# Changing a nanobody against a cupin type-2 domain-containing protein

The target is a cupin type-2 domain-containing protein: MTTLENSVIFDKGELITNDYFIGNAYLKMLVPEDTVYNCPIGNVTFEPGARNNWHIHDGGQILLVTGGTGYYQEEGQPAKLLKEGDVVTIPKDVKHWHGATKDSWFVHLAISTNVELGGTTWLEPVSDEHYDKL

The starting nanobody, numbered sequentially along its chain: QVQLVESGGGLVQAGGSLRLSCAASGFTSRIYTMAWFRRAPGKEREFVAAITVRDGKTFYTDSVKGRFTISRDHAKNTVSLQMNSLRPEDTAVYYCATRFRRSEDFYWGQGTRVTVSA

A model of the two together, with the target as the first chain:
């Protein structure tokens, strides 16, 4: 298993225990929800092979990749390989997923934008069949 | 008190159609997403279709694309699922679901049974 020894900037936090992820992923809230800043920021760490379900963000989201290698995919589009330093601007109401590659941890900040419009709607899992063809 | 009431389930022959409806009431904040999930006998609940309230954008699981249509009636605060070209594998209890807080959790209806005979 590959570690992120040179790219760990923020605390990995706690194991995510909800049903919206395949494999193990961790979350540390750096800027909490429901503050005057209206800009929740989480540090998210995925183990190799781990990924979230297909989902949408009512107000969009920004990912800042701080380590490892991962995928970002919008429905109907090829997956994009992400690496340290990449920035993803996720449009509102676009069905997408992201997570680690099979061989690497993946770490990114997640910045929730336009939070007055809502939050996240989790949809179906990203199947092994889909993921293994990437 | 938040309530989701499904209707329109029943028995139908393969190739037939049904229209499910869900009335939502008792919400104290904005509804963000309305959705349908289903649970077939012996299986986990799975996503079927969703519609965003603000922009009316629709999303479907692959197995129902082209056959099912989700729609929303703003005036009645209802969501419907038009199910065409039904197959025996569509047999399930269908649940209306909604998100009305920033929380990621859905609020669930009681479900309506759909049985598709060969």
């Amino acid at each position: 298993m590959t570690t992120l020894e040179n790219s760990v900037i923020f605390d990995k936090g706690e194991l995510i225990t909800n049903d919206y992820f395949i494999g193990n992923a961790y979350l540390k809230m750096l800027v909490p929800e429901d503050t005057v800043y209206n800009c929740p920021i989480g540090n998210v760490t995925f183990e190799p092979g781990a990924r979230n379900n297909w989902h949408i963000h009512d107000g969009g989201q920004i990912l800042l990749v701080t380590g490892g290698t991962g995928y970002y995919q919008e429905e109907g589009q090829p997956a994009k390989l992400l690496k340290e330093g990449d920035v993803v601007t996720i449009p509102k109401d676009v069905k997408h997923w992201h997570g680690a590659t099979k061989d690497s941890w993946f770490v990114h900040l997640a910045i929730s934008t336009n939070v007055e419009l809502g939050g996240t709607t989790w949809l179906e899992p990203v199947s092994d069949e889909h993921y293994d063809k990437l | 008190q938040v309530q989701l009431v499904e209707s329109g389930g029943g028995l139908v022959q393969a190739g037939g159609s049904l229209r499910l409806s869900c009335a939502a009431s008792g919400f104290t904040s904005r509804i963000y997403t309305m959705a349908w999930f289903r649970r077939a006998p012996g299986k986990e609940r799975e996503f079927v279709a969703a519609i965003t309230v603000r922009d009316g954008k629709t999303f479907y699981t692959d197995s129902v694309k082209g056959r099912f249509t989700i729609s929303r009636d703003h005036a009645k605060n209802t969501v419907s699922l038009q199910m065409n070209s039904l197959r025996p594998e569509d047999t399930a209890v269908y649940y209306c679901a909604t998100r009305f807080r920033r929380s990621e959790d859905f609020y669930w209806g009681q479900g309506t049974r759909v049985t598709v005979s060969a």

All structures and binding effects described here are predicted by computation, and none has been measured.

## D105N

What happens when D105N turns a CDR3 acid into an amide? The calculation strongly disfavors it against the reference, the best design so far, which is now the starting nanobody. D105 only grazes target Y20, yet the candidate has no reliable predicted pose. The charge may help organize this arginine-rich loop, but the contacts do not explain the loss.

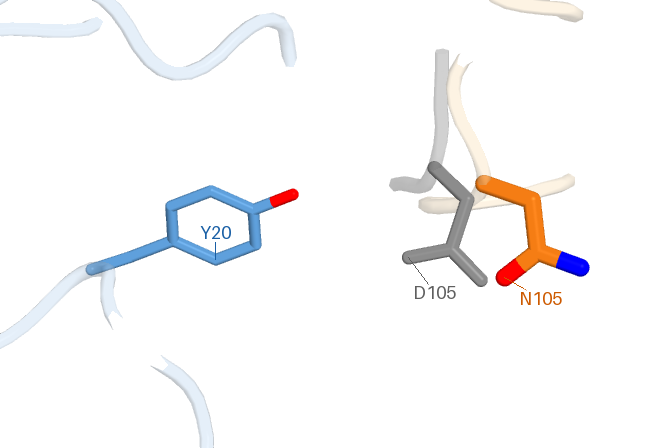
D105N near target Y20, overlaid on the reference pose, with the old side chain gray, the new one orange and target residues blue. These views use one predicted model apiece and draw its polar contacts as dashes; the description keeps to bonds found in a majority of the models.

## T33V

How does T33V, which exchanges a hydroxyl for a methyl in CDR1, fare? It is computed to be highly unfavorable. T33 rests against target T121 and hydrogen-bonds to it, whereas the candidate cannot be placed with confidence. Valine has nearly the same shape, so the hydroxyl is probably what matters.

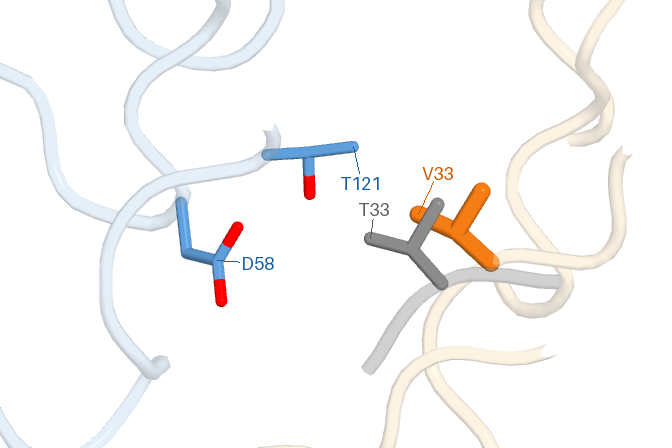
T33V with target D58 and T121.

## E104P

What does E104P do in CDR3? The change is strongly disfavored. E104 lies against target W122 and forms a hydrogen bond with it; with proline, no dependable pose emerges. Proline removes the carboxylate and restricts the backbone, and either could be responsible.

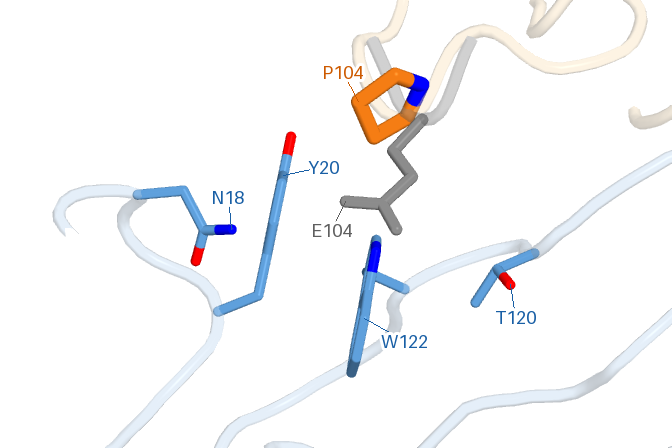
E104P with target N18, Y20, T120 and W122.

## F59I

How does the calculation treat F59I in CDR2? It disfavors the change by a wide margin. F59 sits against target I56, D93 and K95, while the candidate's placement is uncertain. A flat ring probably covers I56 and the carbon portions of those charged residues better than a smaller, branched side chain can.

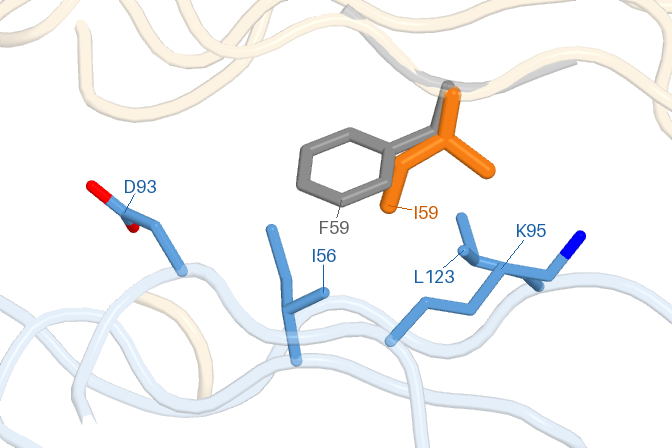
F59I overlaid on the reference pose, with target I56, D93, K95 and L123.

## R102S

What follows when R102S shortens a CDR3 side chain? The result is computed to be very unfavorable. R102 reaches target V115 and G118, and the serine candidate has no convincing pose. Serine likely lacks the reach, although the missing charge could also count.

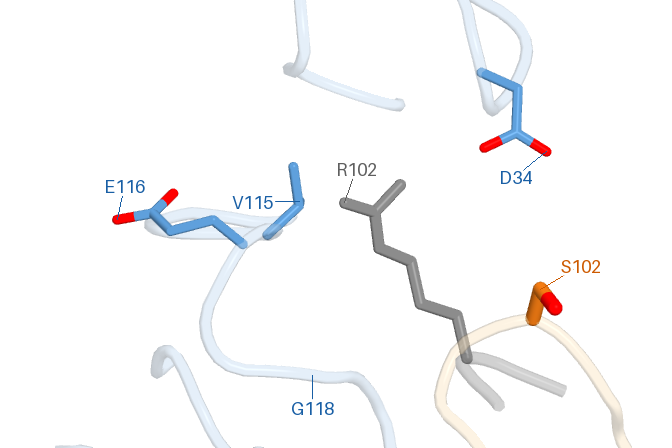
R102S overlaid on the reference pose, with target D34, V115, E116 and G118.

## E104F

What about an aromatic ring in CDR3, through E104F? The calculation strongly disfavors it. Glutamate's hydrogen bond and packing with target W122 give way to an uncertain pose. Since phenylalanine and proline both fare badly, the loss of glutamate is a likelier shared cause than backbone stiffness.

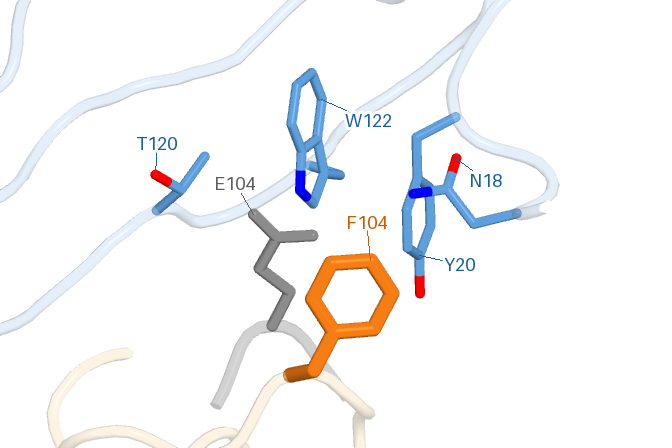
E104F with target N18, Y20, T120 and W122.

## R30G

What comes of removing a CDR1 side chain with R30G? It is computed to be unfavorable. R30 brushes target E116 and L117, while glycine makes no lasting contact. Binder T33, R54 and K57 also lose their packing against target T121, L117 and D93, respectively. Arginine may help position the loops, perhaps through attraction to target E116.

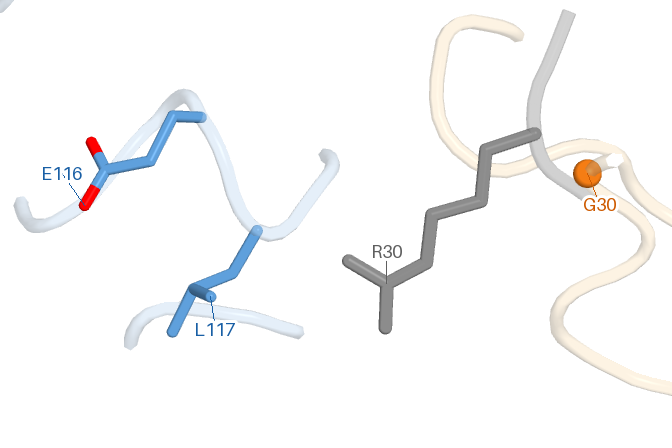
R30G with target E116 and L117.

## Y32L

How does Y32L, an aromatic-to-aliphatic change in CDR1, compare? It is computed to be about neutral. Y32 packs against target L117 and G118, whereas leucine only skims these and target D58. Binder D105 gains a hydrogen bond to target Y20, but T33 and R102 stop packing against target T121 and V115, respectively. The ring appears dispensable, and the reference stays as it is.

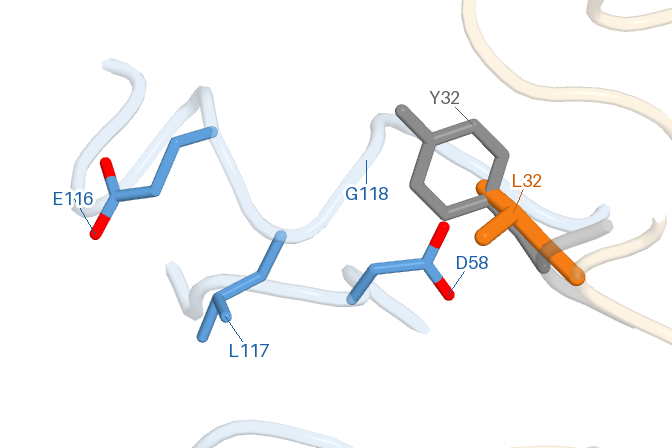
Y32L with target D58, E116, L117 and G118.

## R30H

What does R30H, placing histidine in CDR1, bring? It is heavily disfavored by the calculation. Arginine's light touch on target E116 and L117 gives way to a complex with no trustworthy pose. Like glycine, histidine lacks arginine's reach and steady positive charge, which may account for both losses. The contacts do not show why this loss is larger.

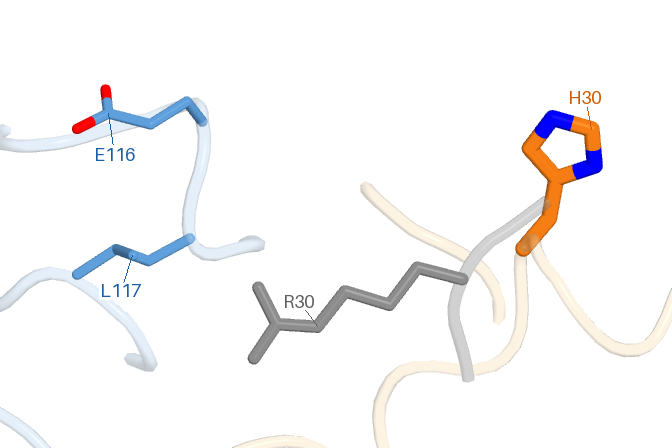
R30H with target E116 and L117.

## R101G

What comes of removing a CDR3 side chain with R101G? The calculation favors it, and this candidate becomes the reference. Neither arginine nor glycine here keeps a consistent contact with the target. Binder D105 gains a hydrogen bond to target Y20, while K57 and R102 lose packing against target D93 and V115, respectively.

That hydrogen bond also appears with the neutral Y32L, so it is an insufficient explanation. Glycine may let the loop bend more comfortably, or ease repulsion among its arginines.

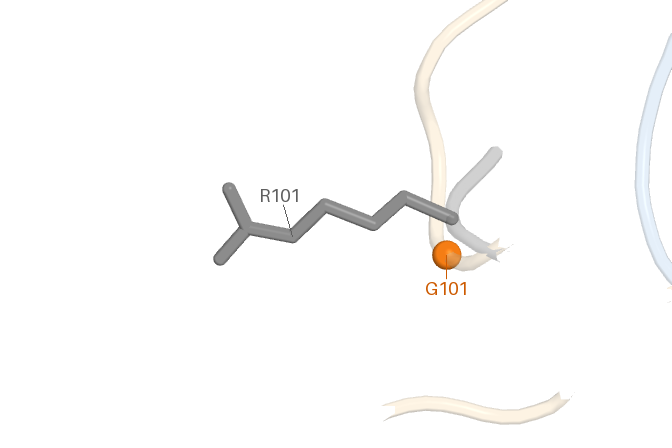
R101G, with no target residue near enough to draw.

## E104P on R101G

How does E104P fare with glycine now in the same loop? It is again computed to be highly unfavorable. In this reference, E104 packs against target T120 and W122 and hydrogen-bonds to the latter. The proline candidate has no reliable pose, so any freedom that G101 adds seems unable to compensate.

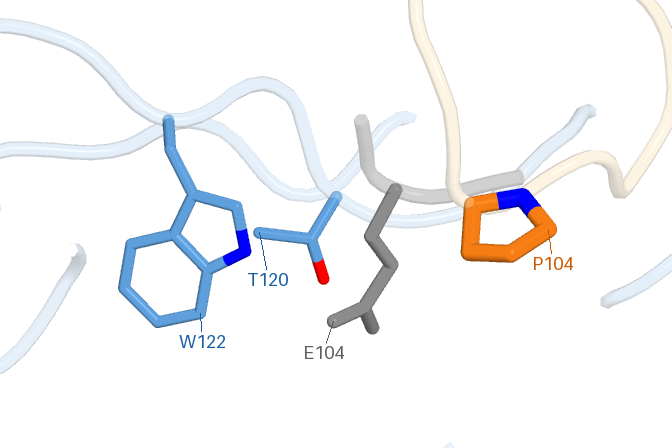
E104P with target T120 and W122.

## Y32K on R101G

What happens when Y32K puts a positive charge in CDR1? It is computed to be favorable, making R101G + Y32K the reference. Tyrosine here packs against target D58, L117 and G118; lysine touches these and target E116 only lightly.

Binder G101 gains a hydrogen bond between its backbone and that of target G119, and K57 and R102 recover their packing with target D93 and V115. Lost are the packing of R54 against target L117, a salt bridge from R102 to target D34, and the hydrogen bond from D105 to target Y20. Because leucine was neutral, albeit before R101G, the benefit may come from lysine's charge near acidic target D58 and E116, though it forms no salt bridge.

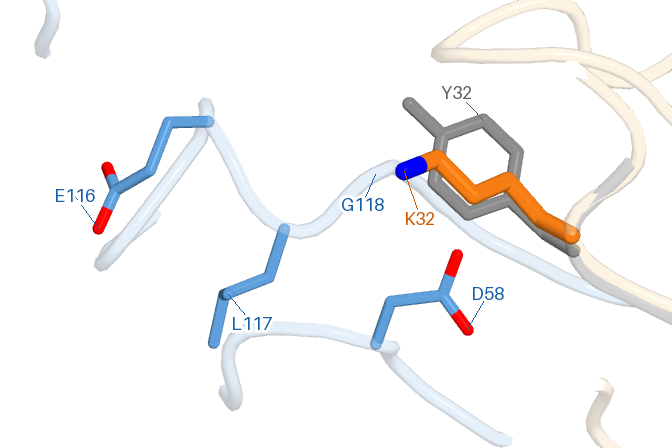
Y32K with target D58, E116, L117 and G118.

## E104P on R101G + Y32K

What does E104P do once both changes are present? The calculation disfavors it strongly. E104 has a backbone hydrogen bond with target Y20, besides its bond and packing with target W122. Proline holds no lasting contact, the nanobody shifts position, and its F106 no longer packs against target T121. This suggests that glutamate helps hold CDR3 in place.

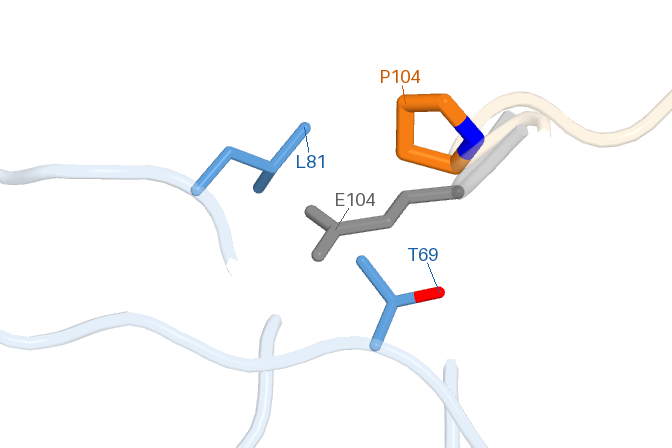
E104P with target T69 and L81, the reference binder overlaid on the candidate's pose.

## F106W on R101G + Y32K

How does a larger CDR3 ring, from F106W, compare? It is disfavored by the calculation, and F106 stays. Tryptophan retains phenylalanine's packing against target T121 and adds a hydrogen bond to the backbone of target W122. Binder R102 and E104 also gain packing with target G119 and T120, respectively. These gains do not explain the outcome; perhaps fitting the larger ring introduces strain.

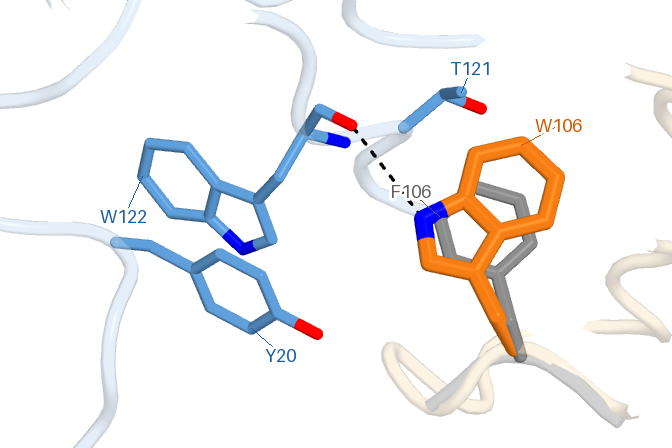
F106W with target Y20, T121 and W122.

## T33V on R101G + Y32K

What does T33V do with lysine as its CDR1 neighbor? It is computed to be very unfavorable and is not kept. Valine still packs against target T121 but lacks threonine's hydrogen bond to it. Binder R102 moves its salt bridge from target E33 to D34 and loses its hydrogen bond to the backbone of target G118. New packing of binder T61 against target E124, and of binder E104 against target T120, does not make up the difference. Both T33V candidates point to the hydroxyl.

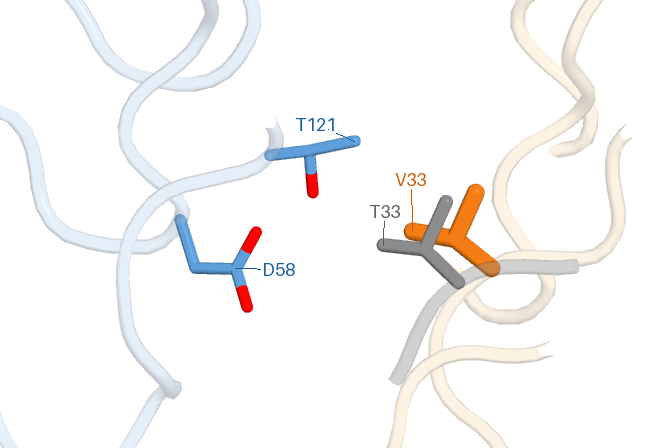
T33V with target D58 and T121.

## R101G + Y32K

Which design comes out ahead? R101G + Y32K is the overall best, strongly favored by the calculation over the start, and its interface is predicted with confidence.

Its sequence: QVQLVESGGGLVQAGGSLRLSCAASGFTSRIKTMAWFRRAPGKEREFVAAITVRDGKTFYTDSVKGRFTISRDHAKNTVSLQMNSLRPEDTAVYYCATRFGRSEDFYWGQGTRVTVSA

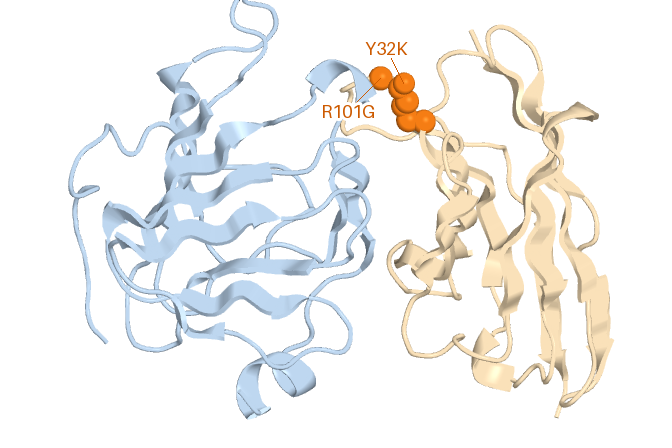
The whole final complex, with the target pale blue, the binder pale orange and R101G + Y32K as orange spheres.

The predictions favor a binder that meets the target's G118 to W122 stretch with well-placed hydrogen bonds. They prefer threonine at binder position 33 for target T121, glutamate at 104 for target W122, and a long, positive arginine at 102 for target E33, V115 and G118. Phenylalanine suits position 59, against target I56, D93 and K95, and position 106, against target T121.

Other modelled contacts persist from the start, though no candidate tests them. Binder R99 pairs with target D58 and hydrogen-bonds to target T120 and T121. In the framework, F47 covers target L123 and E124, Y60 has a backbone hydrogen bond with target K95, and K65 pairs with target E75.

Around these contacts, the predictions favor glycine at binder position 101 and lysine at 32, with R30 and D105 retained despite their faint starting contacts. They argue against removing the hydroxyl at 33, shortening 102 to serine, putting proline or phenylalanine at 104, and exchanging the rings at 59 and 106 for isoleucine and tryptophan, respectively.